Biochemist: A binder must displace water from a surface where greasy side chains, charges and bare backbone lie side by side, and compensate each in kind. That is the problem at this site on SsgA, a sporulation protein from Streptomyces.

The target sequence is: MTVGGSTSVEGWPQRPGDASAFIGAQTVLTEISGKLHLSRPVDTLLLSTRFNYRSDDPYAVETVFAHGDLSVSWTFARDLLTDGMQERAGDGDVRVWPSTSTSDGARIFIELSPPAGTALVSLPRSSVEEFLNQTTSIVPTGAEHTYLSPTLHELERQVNQLTTHPGSSE

The starting binder is: SPGYRAIVFRYIDEDGELRYLVFIVDKDGNLLEFMSTPAENFTLPEEYRRRIDESPDGAIEIPLN

A model of the two together, with the target as the first chain:
């Protein structure tokens, strides 16, 4: 579902200083039909995956995995997804890698490893790529620092960073 | 659907934090997967929470599709 994830980009800041207070964060919200992989027997369950990227937290992707009425939230680095599109990335609670594909069914795998258990999720590669492309159109890869307030808002960013942790694991 | 079910347990870990442990089982009760998550990261409808509260084992079963 790409309609909900195509949040419009607002080219808004017209006053320096408090620009973040007067513009909403630019966001990308995408819902993707994913799969939860079972190994015994080999099978899959539908797993709705919602990515939420905000320009005011430019290093992180907020993710919700859902099946029916149950859902679980994970936050991990955008760079983890980007790197995982090319080769196996991560070595903590979240690992990401691309499938070896011989057809148009290429997928991106995400392994979640909390203190107990694991879960293996896959998403269509094209859907993850489209999400990432939309996020880079609002905050380019490598430019994340420039979207944190560098002046009066630096203290606000540091407070927010103490409560939100971008990274490969929670 | 193959009759998969989730068995959801609520517990307090060794650090005193509330967590959910979710098992996925087949129709015969064979364990297929499991995962724990902090309670703040897990969404469970209020009806199911009430059922867990009323369960002597702190657990409920939820059919999956």
């Amino acid at each position: 579902m790409t309609v909900g994830g195509s949040t419009s980009v607002e080219g808004w800041p017209q006053r320096p200083g408090d620009a973040s207070a007067f513009i909403g964060a630019q966001t990308v919200l995408t819902e993707i039909s994913g799969k939860l992989h079972l190994s015994r027997p080999v099978d899959t369950l539908l797993l709705s995956t919602r990515f939420n990227y905000r320009s005011d937290d430019p290093y992180a992707v907020e993710t919700v995995f859902a099946h029916g009425d149950l859902s679980v939230s994970w936050t991990f680095a955008r760079d983890l997804l980007t790197d995982g599109m090319q080769e196996r990335a991560g070595d903590g609670d979240v690992r990401v890698w691309p499938s070896t594909s011989t057809s148009d069914g290429a997928r991106i795998f995400i392994e979640l490893s909390p203190p107990a258990g694991t879960a293996l999720v896959s998403l269509p590669r094209s859907s993850v790529e489209e999400f990432l492309n939309q996020t880079t159109s609002i905050v380019p890869t490598g430019a994340e620092h420039t979207y944190l307030s560098p002046t009066l808002h630096e203290l606000e960013r540091q407070v927010n960073q103490l409560t939100t942790h971008p990274g490969s694991s929670e | 659907s193959p009759g998969y079910r989730a068995i959801v347990f609520r517990y307090i870990d060794e650090d005193g934090e509330l967590r959910y442990l979710v098992f996925i089982v087949d129709k015969d009760g064979n364990l297929l997967e499991f995962m724990s998550t902090p309670a703040e990261n897990f969404t469970l409808p209020e009806e199911y929470r009430r059922r867990i509260d009323e369960s002597p084992d702190g657990a409920i079963e939820i059919p999956l599709n």

Structural biologist: The structures and the shifts in binding all come from computation, and no measurement has confirmed them. The binder's third strand and the following loop make backbone hydrogen bonds to the target's Ala116, Thr118, Ser71 and Ser73. Each round is compared with the baseline, the best design so far, and every change is to the binder.

Biochemist: The first round pairs Phe42His with Tyr48Thr. Phe42, in that loop, grazes the target's Leu70 and Ser71, while Tyr48, in a helix, rests on its Asp69. Does the variant lose affinity?

Structural biologist: Yes, it is predicted to. No reliable bound arrangement emerges, so new contacts cannot be read. Both side chains become smaller and more polar, which may cost packing, but their effects cannot be separated.

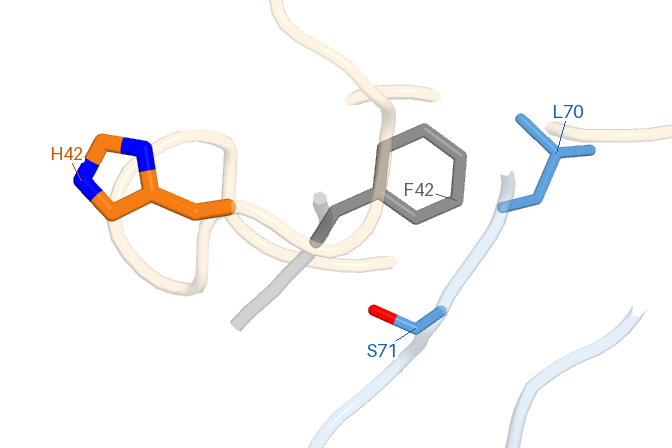
Phe42His laid onto the baseline pose near target Leu70 and Ser71, with the old side chain gray, the new one orange and target residues blue. Throughout, dashed lines are the polar contacts of just the one model drawn; the text counts only contacts that most of the models share.

Biochemist: Next are Leu32Ser and Asn41Ile. Leu32, on the third strand, lies against the target's Arg40, and loop residue Asn41 touches and pairs backbones with its Ser73. Should this bind worse than the baseline?

Structural biologist: Yes, far worse in the prediction, and its placement is uncertain. Serine may offer too little to the hydrocarbon stem of Arg40, or branched isoleucine may disturb the loop.

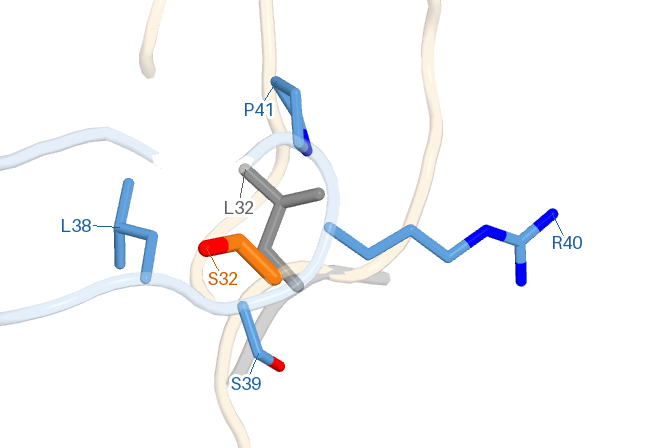
Leu32Ser laid onto the baseline pose, beside target Leu38, Ser39, Arg40 and Pro41.

Biochemist: Loop residue Leu44 meets the target's Leu70, and Tyr48 its Asp69. What is your estimate for Leu44Phe with Tyr48Gln?

Structural biologist: They weaken binding, by this estimate, again without a trustworthy pose. A rigid ring may fit poorly beside Leu70, though this is also another setback involving loss of the tyrosine.

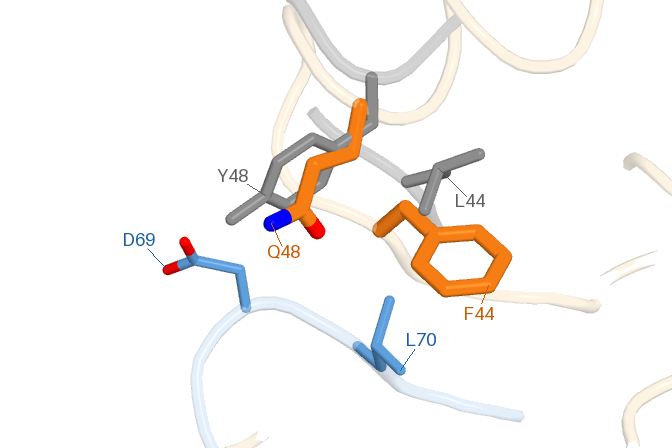
Leu44Phe and Tyr48Gln laid onto the baseline pose, near target Asp69 and Leu70.

Biochemist: Leu32Ile alone alters the side chain lying against the target's Arg40. Does binding improve?

Structural biologist: No, predicted binding is on a par, and the baseline stays. Isoleucine keeps Arg40 and also reaches the target's Leu38. An aliphatic group of the same size seems to serve equally well.

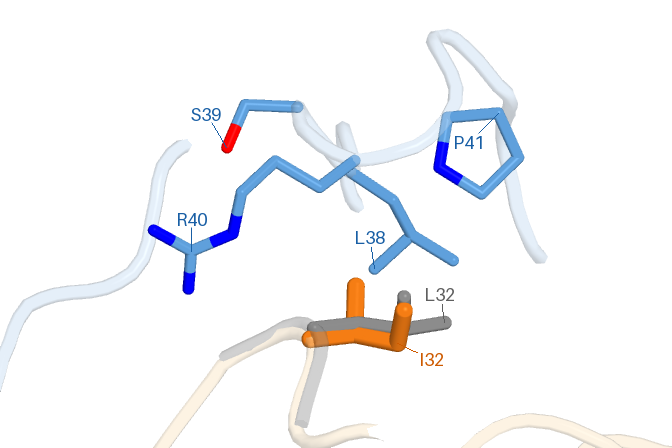
Leu32Ile beside target Leu38, Ser39, Arg40 and Pro41.

Biochemist: Glu33, on the third strand, only brushes the target's His37, Leu38, Ser39 and Thr118. Would Glu33Leu raise or lower binding?

Structural biologist: Raise it greatly, according to the prediction, and this becomes the baseline. Leu33 nestles against the target's Leu36, Leu38 and Ala119, and the binder's Leu32 now contacts Leu38 too. A carboxylate is costly to bury among such nonpolar groups, whereas leucine probably profits from shedding water there.

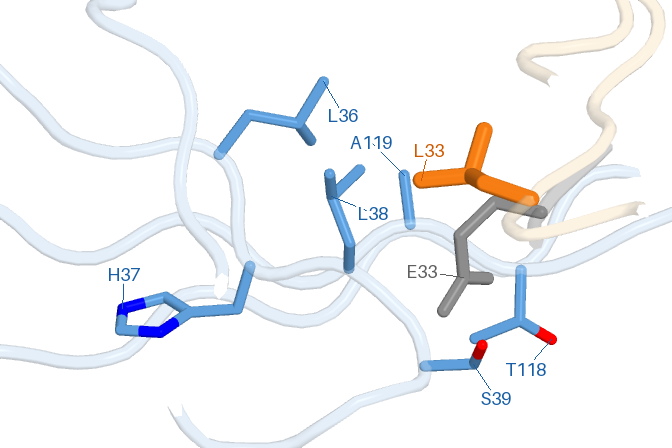
Glu33Leu among target Leu36, His37, Leu38, Ser39, Thr118 and Ala119.

Biochemist: Now Phe23Met with Phe34Ser. Phe23, on the second strand, has no lasting target contact. Phe34 covers the target's Ala116 and Gly117 and pairs backbones with Thr118. Is affinity lost?

Structural biologist: No, computed affinity rises, and both changes are carried forward. Ser34 keeps the backbone bond but gives up the ring's packing, Met23 stays clear of the target, and the binder's Met35 gains the target's Leu112. The strand may settle better with less bulk, but the contacts cannot assign the credit.

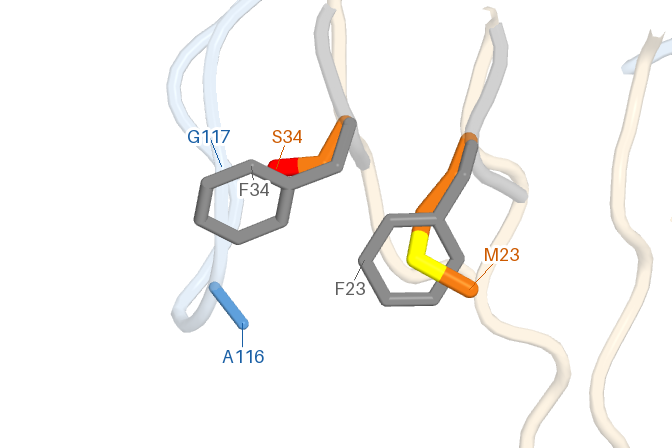
Phe34Ser and Phe23Met, with target Ala116 and Gly117.

Biochemist: Ser36, on the third strand, hydrogen-bonds to the backbone of the target's Ala116 through both backbone and side chain. Loop residue Pro45 leans on its Asp69. Should Ser36Asn with Pro45Glu bind worse?

Structural biologist: Yes, it is expected to bind far worse. Asn36 keeps a bond to Ala116 but loses the backbone pairing, and Glu45 puts a negative charge beside Asp69. Either could hurt, and a new contact between the binder's Met35 and the target's Trp74 does not compensate.

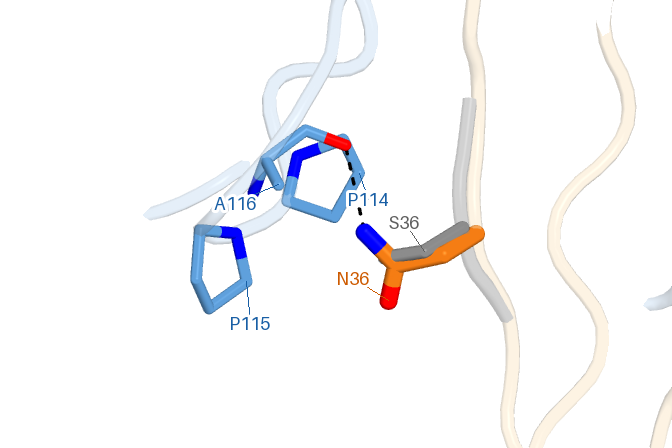
Ser36Asn near target Pro114, Pro115 and Ala116.

Biochemist: Arg19, on the second strand, skims the target's Pro114 and Pro115, and Leu44 sits against its Leu70. How do you estimate Arg19Glu with Leu44Gln?

Structural biologist: They weaken binding sharply, by this estimate. Glu19 has no stable contact. Gln44 still touches Leu70 and adds hydrogen bonds to the target's Ser71 and Asp69 backbone, while the binder's Pro45 leaves Asp69. Those bonds may merely replace bonds to water, though the charge reversal could also be responsible.

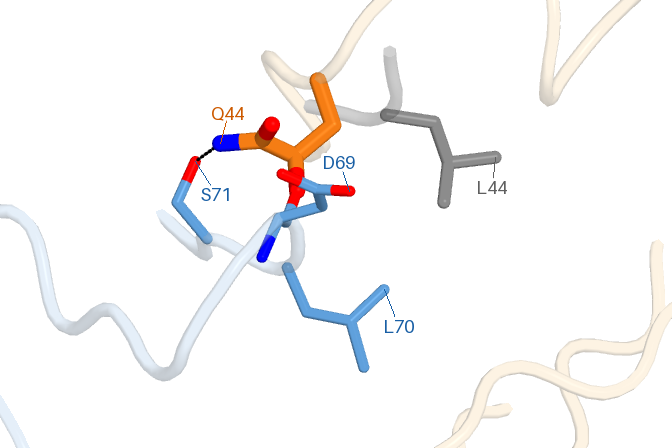
Leu44Gln beside target Asp69, Leu70 and Ser71.

Biochemist: Take Leu32Phe with Met35Phe. Leu32 now touches the target's Leu38 and Arg40 and bonds through its backbone to Ser39. Met35, on the same strand, contacts the target's Val72, Leu112 and Pro114. Is binding improved?

Structural biologist: No, predicted binding declines steeply. Phe32 adds the target's Pro41 but loses the Ser39 bonds. Phe35 gains Trp74 and Ala119 and gives up Val72. One of the rings may push the strand out of position, but this pair cannot show which.

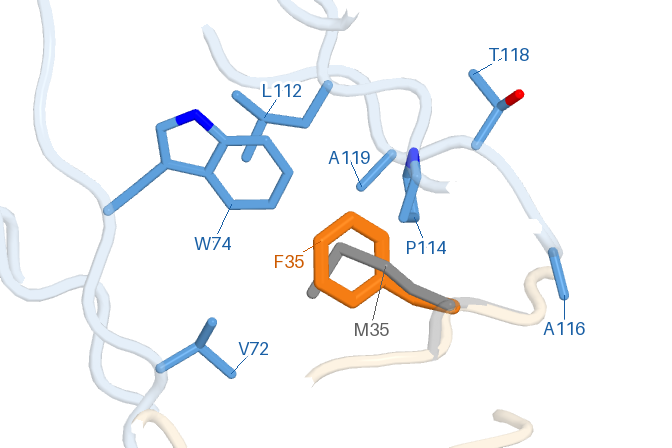
Met35Phe among target Val72, Trp74, Leu112, Pro114, Ala116, Thr118 and Ala119.

Biochemist: Phe42 lightly touches the target's Leu70, Ser71 and Val72, and Pro45 rests on Asp69. Would Phe42Thr with Pro45Arg raise or lower binding?

Structural biologist: Lower it a great deal, the prediction suggests. Arg45 forms a salt bridge and a backbone bond with Asp69, but Thr42 makes only glancing contact, and the binder's Ile62 loses Leu70. An exposed salt bridge may be poor payment for an aromatic ring and proline's rigidity.

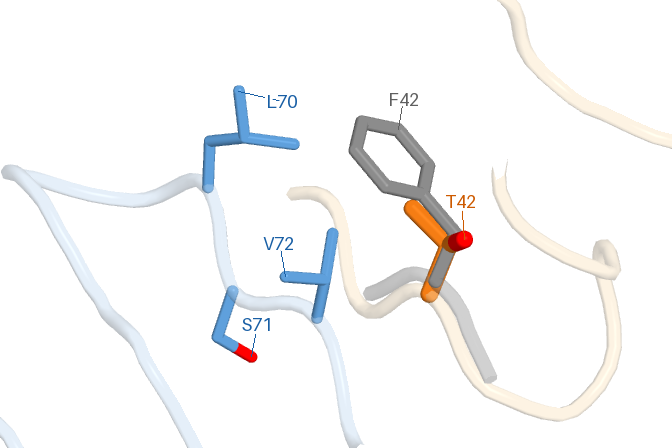
Phe42Thr near target Leu70, Ser71 and Val72.

Biochemist: Pro45Met alone replaces the proline against the target's Asp69. Does it lose affinity?

Structural biologist: Yes, modelled affinity falls. Methionine still touches Asp69, and the binder's Tyr48 gains a hydrogen bond to it, so the contacts do not explain the loss. Acidic, basic and nonpolar replacements have all appeared in poorer designs, suggesting that proline holds the loop in shape.

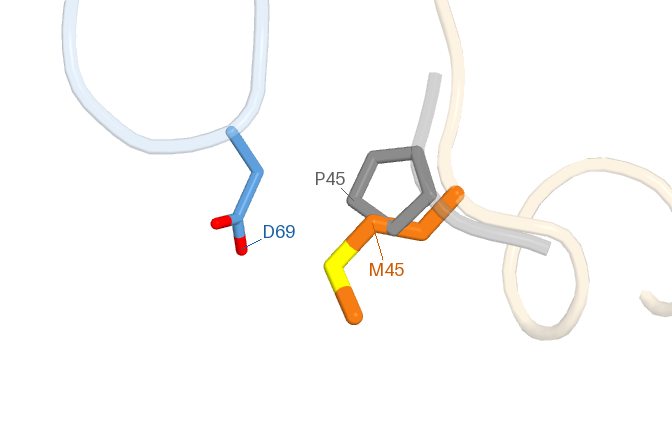
Pro45Met beside target Asp69.

Biochemist: Met35Gly removes the side chain that meets the target's Val72, Leu112 and Pro114. Should it bind worse?

Structural biologist: Yes, worse than the baseline in the prediction. Glycine only skirts the target's loop from Pro114 to Gly117, and the pairing shifts: the binder's Ser34 trades Thr118 for Ala116, and Ser36 trades Ala116 for Pro115. A substantial side chain here probably both fills the hydrophobic patch and keeps the strand in register.

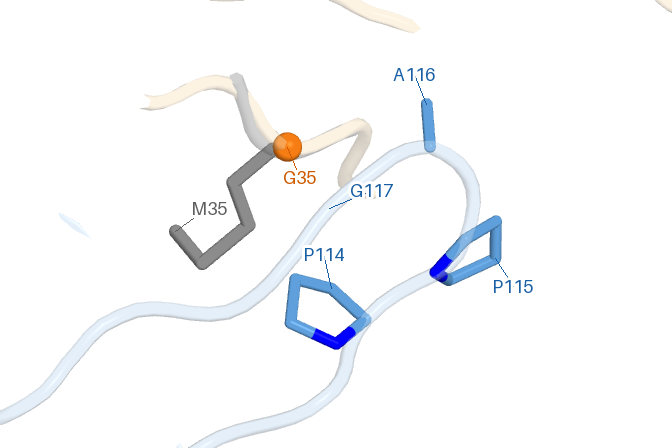
Met35Gly, with the old binder laid onto the new pose, near target Pro114, Pro115, Ala116 and Gly117.

Biochemist: Asn41 and its loop neighbor Thr43 pair backbones with the target's Ser73 and Ser71, respectively. What is the estimate for Asn41Asp with Thr43Glu?

Structural biologist: Binding weakens, by this estimate, although both backbone bonds survive. The added carboxylates may be costly to dehydrate, or unwelcome along a stretch of target that carries Asp69.

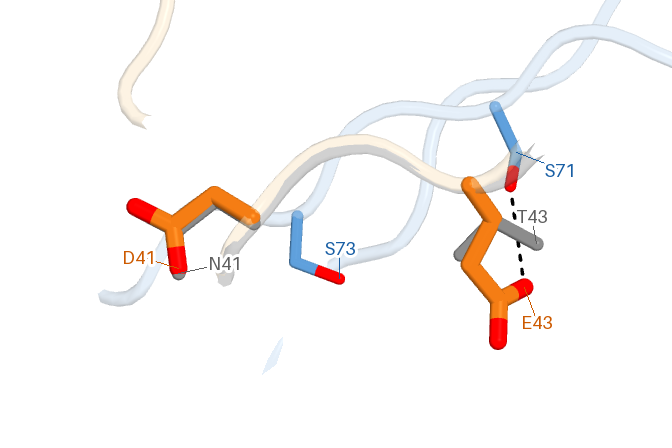
Asn41Asp and Thr43Glu beside target Ser71 and Ser73.

Biochemist: Now Leu32Phe with Asn65Leu. Leu32 contacts the target's Leu38, Ser39 and Arg40, and the terminal Asn65 bonds through its backbone to the target's His67. Does binding improve?

Structural biologist: No, computed binding declines greatly. Leu65 keeps the His67 bond. Phe32 again reaches Pro41 and loses the backbone pairing with Ser39, though another bond to Ser39 remains, and the binder's Met35 loses Val72. Two large setbacks now share Phe32, which casts suspicion on its bulk without isolating it.

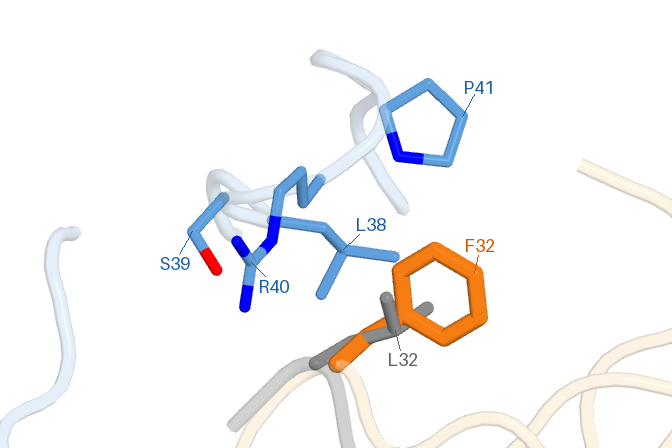
Leu32Phe beside target Leu38, Ser39, Arg40 and Pro41.

Biochemist: Ile24, on the second strand, packs against the target's Leu38, and Asn65 bonds to His67. Would Ile24Glu with Asn65Gln raise or lower binding?

Structural biologist: Lower it substantially, by prediction, and no dependable complex emerges. A charge facing Leu38 seems the likelier cause, since glutamine at the terminus is a mild change, but neither is tested alone.

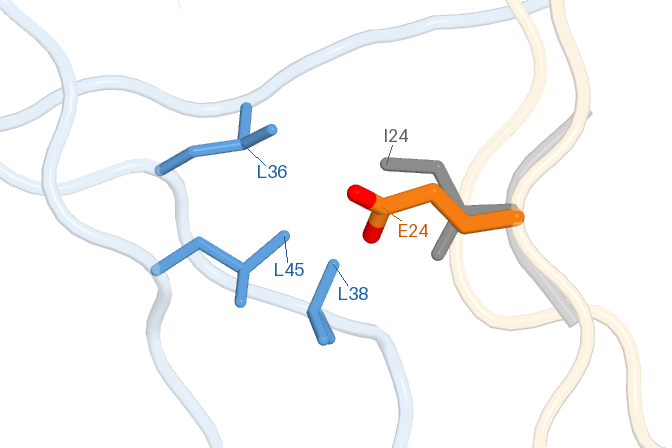
Ile24Glu laid onto the baseline pose, near target Leu36, Leu38 and Leu45.

Biochemist: Asn41Asp by itself changes the residue touching and paired with the target's Ser73. Is affinity lost?

Structural biologist: Yes, it is predicted to drop, so this change can do harm without Thr43Glu. The contacts are the same and offer no explanation. Aspartate is nearly the same shape, so the cost presumably lies in its charge or the missing amide donor.

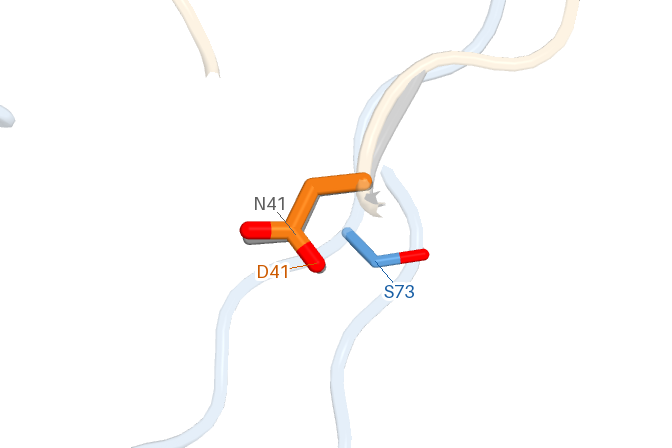
Asn41Asp beside target Ser73.

Biochemist: Val22, on the second strand, has no persistent target contact, while Met35 meets the target's Val72, Leu112 and Pro114. Should Val22Ile with Met35Phe bind worse?

Structural biologist: No, it is expected to bind better, and both changes are kept. Phe35 retains methionine's partners and adds Trp74, Thr118 and Ala119. Ile22 makes no lasting target contact, and the binder's Phe42 settles onto Leu70 while Tyr48 leaves Asp69. The ring plausibly fills the patch more completely, and its earlier setback may owe more to Leu32Phe. Still, Ile22 could be helping from within the binder.

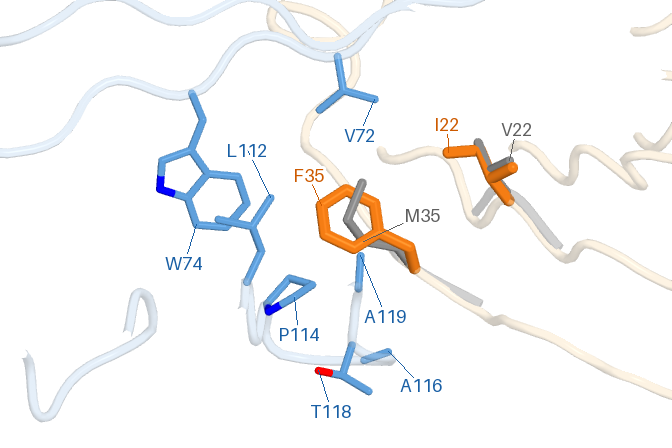
Met35Phe and Val22Ile, with target Val72, Trp74, Leu112, Pro114, Ala116, Thr118 and Ala119.

Biochemist: Which design is best overall?

Structural biologist: That last one, carrying Val22Ile, Phe23Met, Glu33Leu, Phe34Ser and Met35Phe. It is predicted to bind far better than the start, with a confidently modelled interface.

Its sequence is: SPGYRAIVFRYIDEDGELRYLIMIVDKDGNLLLSFSTPAENFTLPEEYRRRIDESPDGAIEIPLN

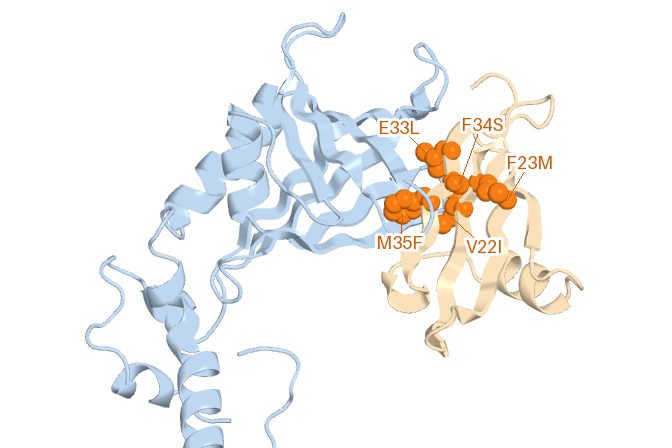
The final complex, with the target pale blue, the binder pale orange and side chains that differ from the start as orange spheres.

Biochemist: So what does this target want from a binder?

Structural biologist: The predictions favor a well-paired strand with nonpolar anchors. The clearest gain is leucine at binder position 33, against the target's Leu36, Leu38 and Ala119. Position 35 suits a large hydrophobic group, with phenylalanine in the best design reaching Val72, Trp74 and Leu112. Position 32 accepts leucine or isoleucine, and Ile24 helps cover the target's Leu38. Small serines at 34 and 36 accommodate pairing with the target's Thr118 and Ala116.

In the binder's loop, the predictions favor neutral Asn41 and Thr43 along the target's Ser73 and Ser71, Phe42 and Leu44 against its Leu70, and proline at 45. They disfavor glutamate at 33, glycine at 35 and aspartate at 41 and, less certainly, a ring at 32 or an acid at 24 or 45. Extra polar contacts are no assurance of better predicted binding when they come at the expense of packing or loop shape.